User: The target is a Bacillota flavodoxin family protein: MKTMIVREYNTVMLPDSYLLDLNTHQIKGCCGCWTCWWKTPGRCIHHDLDCFYHHYITAEKVTFYLTVSQGFISANLKTLFDRMIPLFLPYTNYGSGESMHDPRYERYPDIEIYYQDTFFNTAEKQIFEDYLQRTFYQFHSKTIHLTGETPGVRS
The starting design is a 69-residue minibinder: GRLKKMMEKLYREMKRDLENGDYGEEFAENFFQFQKLFMAIPHEEFSKEEYKEFKALLRKVDRAMRKLQ

The two are predicted to dock like this:
Amino acid sequence: MKTMIVREYNTVMLPDSYLLDLNTHQIKGCCGCWTCWWKTPGRCIHHDLDCFYHHYITAEKVTFYLTVSQGFISANLKTLFDRMIPLFLPYTNYGSGESMHDPRYERYPDIEIYYQDTFFNTAEKQIFEDYLQRTFYQFHSKTIHLTGETPGVRS
Amino acid sequence: GRLKKMMEKLYREMKRDLENGDYGEEFAENFFQFQKLFMAIPHEEFSKEEYKEFKALLRKVDRAMRKLQ
Repeated sequence: MKTMIVREYNTVMLPDSYLLDLNTHQIKGCCGCWTCWWKTPGRCIHHDLDCFYHHYITAEKVTFYLTVSQGFISANLKTLFDRMIPLFLPYTNYGSGESMHDPRYERYPDIEIYYQDTFFNTAEKQIFEDYLQRTFYQFHSKTIHLTGETPGVRS
Repeated sequence: GRLKKMMEKLYREMKRDLENGDYGEEFAENFFQFQKLFMAIPHEEFSKEEYKEFKALLRKVDRAMRKLQ
């Protein structure tokens, strides 16, 4: 099984998984040039995520280990999500009842998310989880599982 | 309308170039323009068959362009 890990905190290393560590890998912000849609389909001019794109689209499962930043996703994760547009086509499909970009590739990975559950407010936690569910649904993943972890238990 | 006629011309040119393996600068520019028009024209102005045909070409060209990179 081809697998990939994206993490924002140290976790148990899985052998033979490609790792993207959001604390050490510097991700440039999307500059809004749309080159990955129009000129070089599937490739960003920054090239800092070329390996990520390849491994993401070839993985059967991608596992995320996330922190909660001021009640929501981190800035680093938001930057990564903004940089995901090369994986999709510019056109939208309204057949699903939602406006979401068409897939560029034949398949997308299943998603497993572990996050450090530092929420004190159940409504904020639900907004966080709903946002992630919707995000990966729009990224065309069929299975999206989220698990909140008590901080310090999974170290 | 007029924008759809432009798309039909670009469609024919890109289809020809795709079939011939002619992936020069003109092909890339035509691909760019066709995509922009396809996004700009309201979905309702396409027939169901036309929309499907245009998207099919776009997917084939996208795949071809990715292989060249």
Where do they meet?

Advisor: Binder helices 2 and 3 cover target W38 and neighbouring loops, including P41, L89 to Y91 and the charged D102 and R104. Every structure, gain, loss and neutral effect here is computed rather than measured. Each variant mutates the incumbent, the best binder so far.

User: Does D to E at position 62 gain or lose affinity?

Advisor: It loses predicted affinity. D62, in helix 3, touches target L89 and forms a salt bridge with target R104. Glutamate keeps the charge but yields no reliable pose, so its extra length may fit poorly.

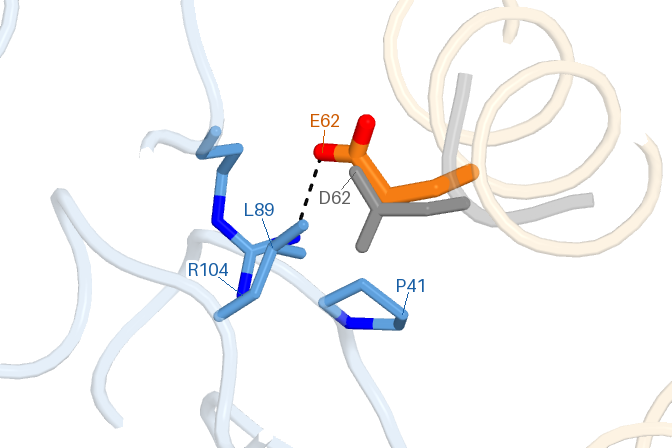
D to E at position 62 near target L89 and R104, with the old side chain gray, the new orange and target residues blue. Each close-up shows one of several predicted models, with close polar atoms joined by dashes; the text follows the consensus of the predictions, so the two can differ.

User: Would you keep K to M at position 36, Y to W at 51, L to M at 58 and M to K at 65?

Advisor: Drop them; predicted binding suffers. Originally, K36 grazes target W38, Y51 hydrogen-bonds to the target's T92 backbone, and L58 and M65 meet target Y91 and P41. The variant's placement is uncertain, and no single mutation can be blamed.

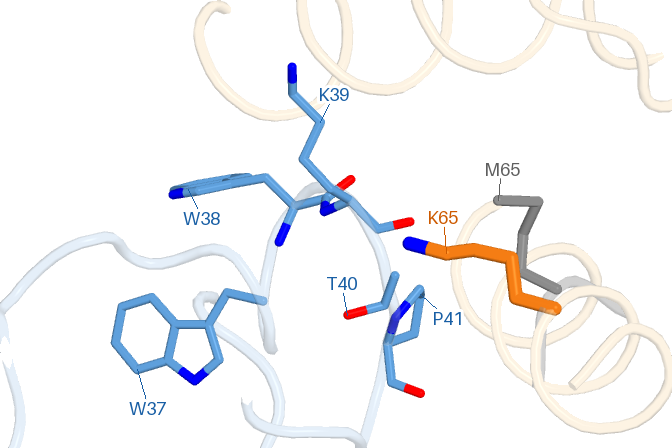
M to K at position 65, overlaid on the earlier pose near target P41.

User: Should F to H at position 31, Y to E at 51 and D to F at 62 be avoided?

Advisor: Together, yes; predicted binding drops, with no dependable pose. F31 only brushes the target, but phenylalanine at 62 cannot form the salt bridge to target R104, a plausible cost.

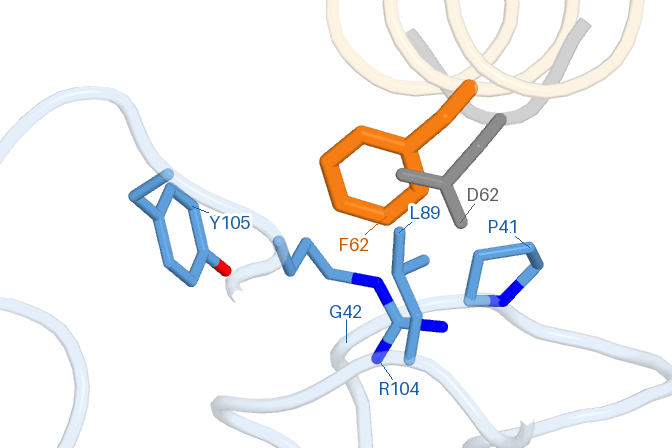
D to F at position 62, overlaid on the earlier pose near target L89 and R104.

User: How does affinity respond to F to L at position 31, R to Y at 59, R to L at 66 and Q to R at 69?

Advisor: It is predicted to fall, and the pose becomes uncertain. R59, R66 and Q69 originally hydrogen-bond to the target backbone at P103, R104 and P41, respectively. Replacing them may undo that anchoring.

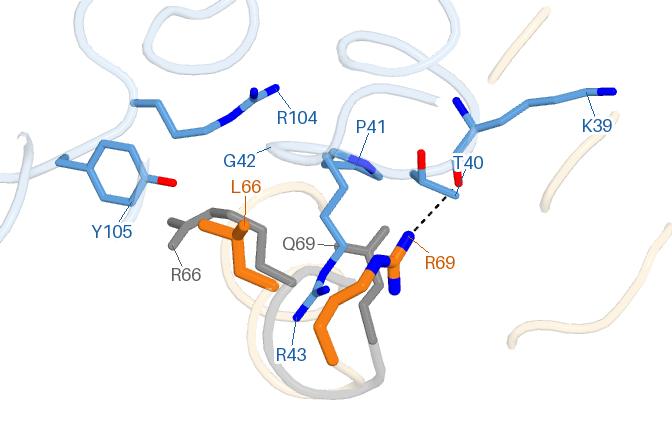
R to L at position 66 and Q to R at 69, near target P41, R43 and R104.

User: Keep or drop Y to H at position 51, R to K at 59 and D to E at 62?

Advisor: Drop them; modelled binding weakens, without a trustworthy pose. Charges facing target D102 and R104 are preserved, so geometry may matter too. Glutamate at 62 is already unfavorable alone.

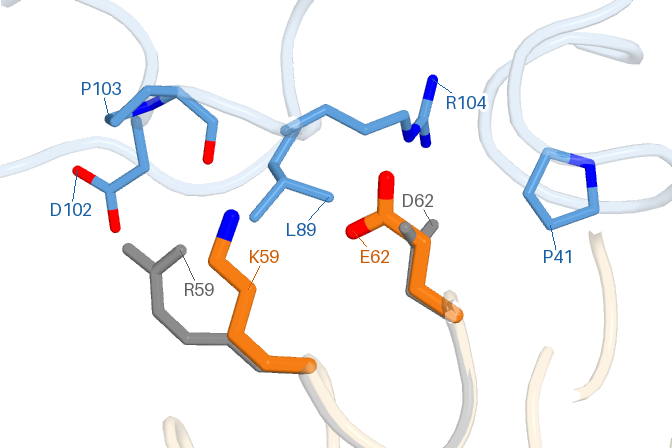
R to K at position 59 and D to E at 62, overlaid on the earlier pose near target D102 and R104.

User: Should Q to M at position 35 be avoided?

Advisor: No, it greatly boosts predicted binding and becomes the incumbent. Q35, in helix 2, touches target W38 and hydrogen-bonds to target Y91. Methionine loses that bond but touches both residues, plus target W37 and P90. A flexible, nonpolar chain probably suits this aromatic cluster, even though binder R59 loses its salt bridge.

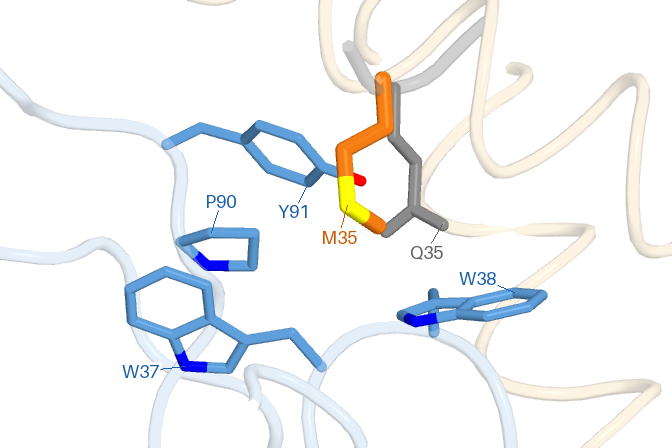
Q to M at position 35 among target W37, W38, P90 and Y91.

User: Is affinity gained or lost with F to W at position 31, L to A at 58 and R to K at 59?

Advisor: The prediction is a loss. W31 adds a hydrogen bond to the target's W38 backbone, and K59 trades one to target P103 for a salt bridge with target D102. However, alanine offers target Y91 less surface, and M35 leaves target W37, so poorer packing may outweigh the additions.

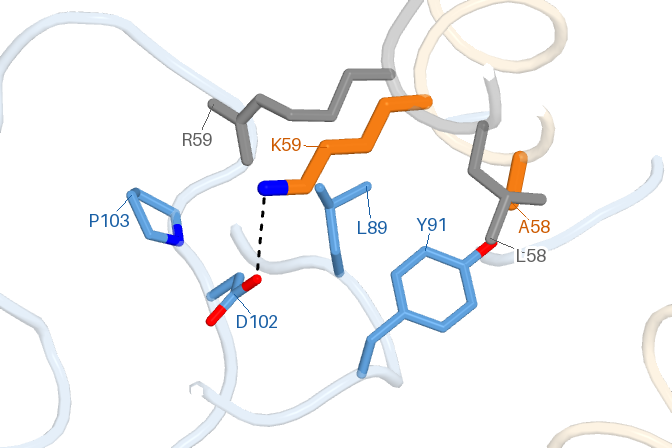
L to A at position 58 and R to K at 59, near target L89, Y91 and D102.

User: Would you keep A to Q at position 28, F to L at 32, H to K at 43 and M to L at 65?

Advisor: Keep them; predicted binding improves, making this the incumbent. Q28 rests more fully against target W38, while L32 and L65 retain target W38 and P41. Position 43 loses target Y94, but K36 gains target W34 and R59 regains its salt bridge. The credit cannot be divided.

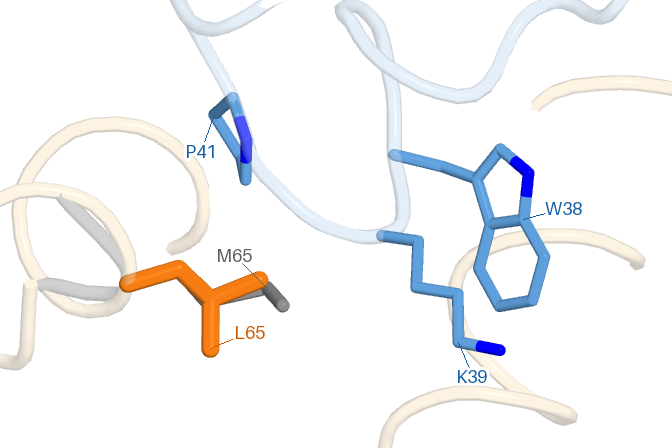
M to L at position 65 near target W38 and P41.

User: Should F to Y at position 31 be avoided?

Advisor: Not necessarily; it is predicted to be neutral, and the incumbent stays. Either ring lies against target W38, and the hydroxyl adds no evident bond.

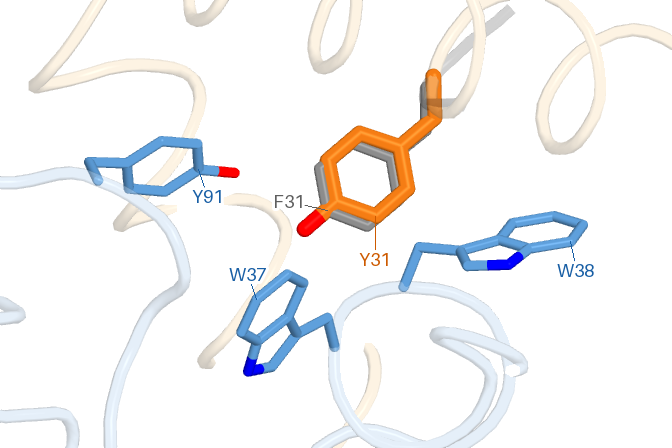
F to Y at position 31 beside target W38.

User: What happens to affinity with R to L at position 2, F to Y at 31 and A to V at 64?

Advisor: Predicted affinity rises, and all three enter the incumbent. Y31 stays against target W38, while positions 2 and 64 lack steady target contacts. Elsewhere, M39 reaches target W37, and K43 hydrogen-bonds to target T92 and N93. Since Y31 alone is neutral, the other mutations may help indirectly.

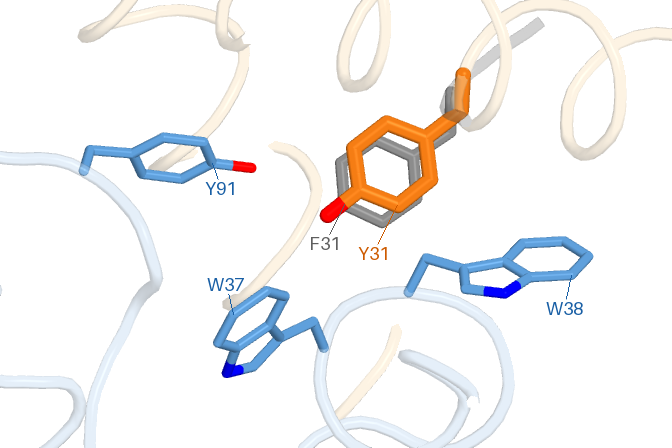
F to Y at position 31 near target W37, W38 and Y91.

User: Keep or drop F to A at position 34?

Advisor: Either way; predicted binding hardly shifts, so the incumbent retains F34. Neither side chain steadily touches the target, which may explain the tolerance despite some rearranged contacts.

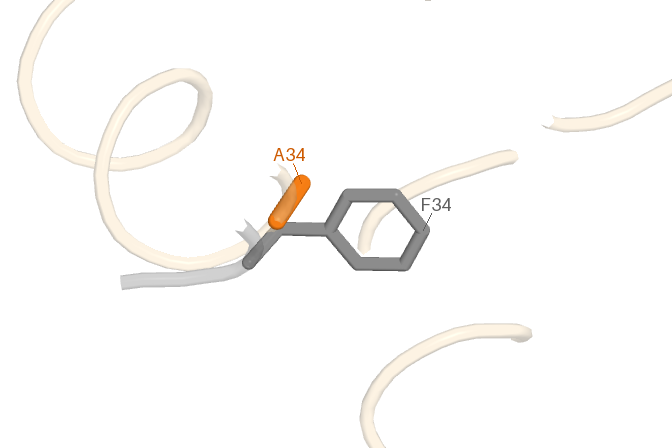
F to A at position 34, with no target residue close enough to show.

User: Should M to I at position 14, L to M at 32 and K to H at 43 be avoided?

Advisor: As a set, yes; predicted binding drops sharply. Position 14 is outside the interface, and M32 keeps target W38. H43 touches target Y94 but lacks lysine's hydrogen bonds, while binder F46, K48 and Y51 lose Y94. A looser hold on that loop may be responsible.

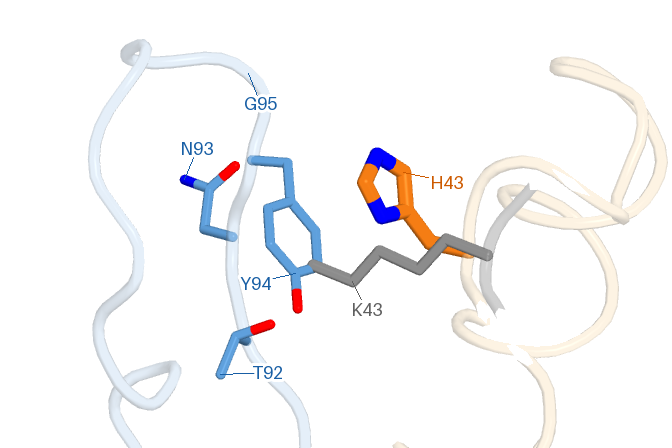
K to H at position 43 beside target T92, N93 and Y94.

User: Does affinity rise or fall with Y to M at position 11, E to S at 44 and R to K at 63?

Advisor: It falls steeply in the prediction. None of these positions steadily contacts the target, so direct contacts don't explain it. M35 loses target Y91, and F46 and K48 lose target Y94, suggesting an indirect shift.

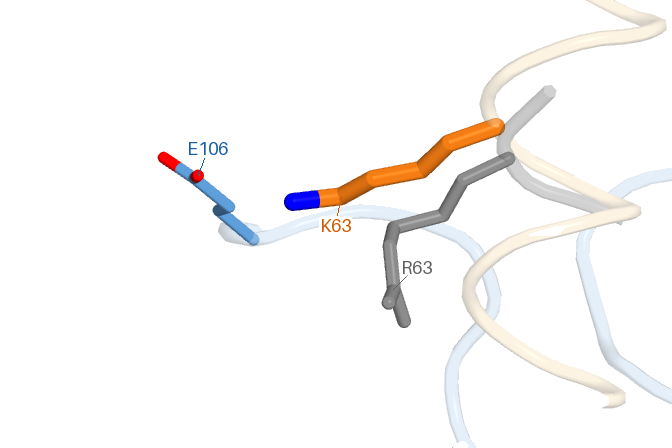
R to K at position 63 near target E106.

User: Would you keep Y to M at position 11 and E to S at 44 with Y to E at 51?

Advisor: Drop them; predicted binding suffers badly. Y51 hydrogen-bonds to the target's T92 backbone and leans on target Y94, whereas glutamate does neither. The other two positions remain out of contact.

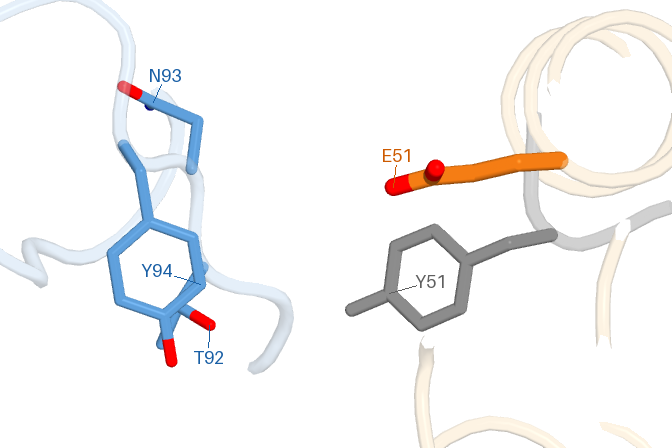
Y to E at position 51 near target T92 and Y94.

User: Should F to I at position 38, M to Q at 39, K to T at 55 and Q to D at 69 be avoided?

Advisor: Together, yes; predicted binding plunges, leaving no credible pose. In the incumbent, F38 meets target Y91, M39 meets target W34, W37 and P90, K55 pairs with target D102, and Q69 bonds to target P41. Disturbing nonpolar and polar anchors together probably costs too much.

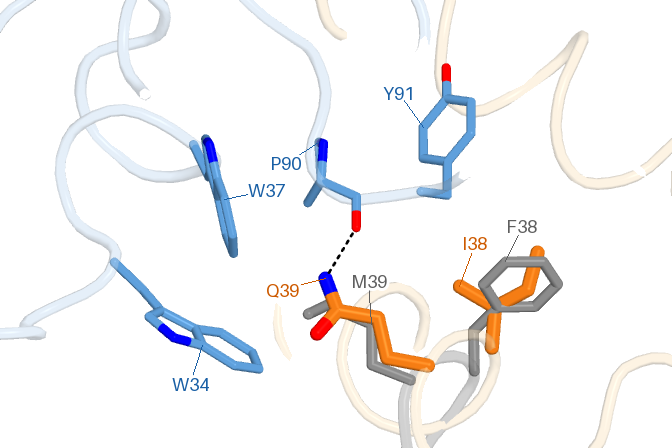
F to I at position 38 and M to Q at 39, near target W34, W37, P90 and Y91.

User: Does M to L at position 14 gain or lose affinity?

Advisor: Neither; predicted affinity is about the same, and the incumbent stands. This exchanges similar nonpolar residues in helix 1, away from the interface.

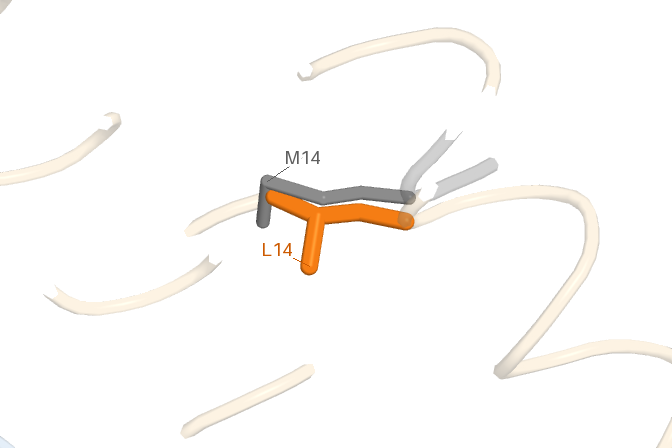
M to L at position 14, with no target residue close enough to show.

User: Keep or drop Y to E at position 51 alone?

Advisor: Drop it; predicted binding weakens. Contacts with target T92 and Y94 vanish, along with K43's hydrogen bonds, suggesting that tyrosine helps secure this loop. The loss is smaller than with M11 and S44 included, so that pair probably adds harm.

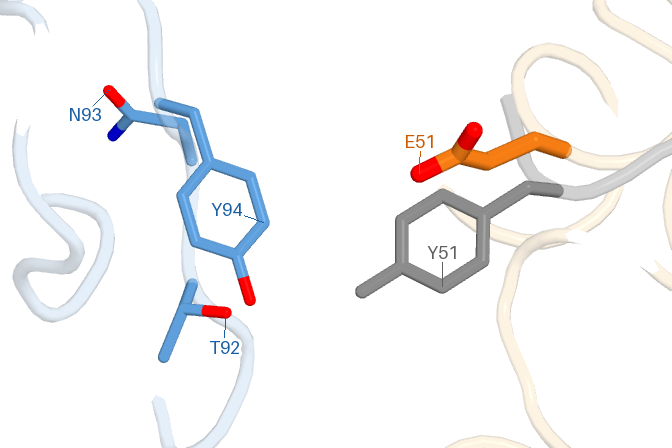
Y to E at position 51 beside target T92, N93 and Y94.

User: Which design is best overall?

Advisor: The incumbent carrying L2, Q28, Y31, L32, M35, K43, V64 and L65, which has a confidently modelled interface and far stronger predicted binding than the start: GLLKKMMEKLYREMKRDLENGDYGEEFQENYLQFMKLFMAIPKEEFSKEEYKEFKALLRKVDRVLRKLQ

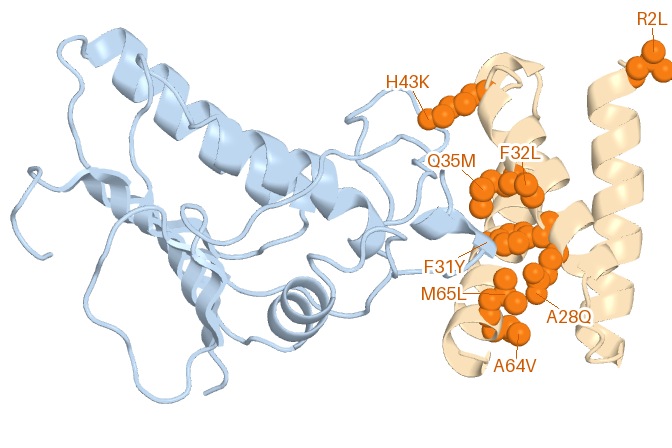
The final complex, with the target pale blue, the binder pale orange and side chains differing from the start as orange spheres.

User: What does this target want from a binder?

Advisor: The predictions favor nonpolar coverage of target W34, W37, W38, P90 and Y91. Methionine at binder position 35 has the clearest support, accompanied by F or Y at 31, L32, F38, M39 and L58. For the target's T92 to Y94 loop, they favor binder Y51 and probably K43.

The modelled interface also pairs binder K55 and R59 with target D102, and binder D62 with target R104, while binder L65, R66 and Q69 surround target P41. Apart from position 62, these are tested only in combinations.

The predictions argue against glutamate at binder positions 51 or 62, replacing several anchors together, and assuming that residues outside the interface are free to change.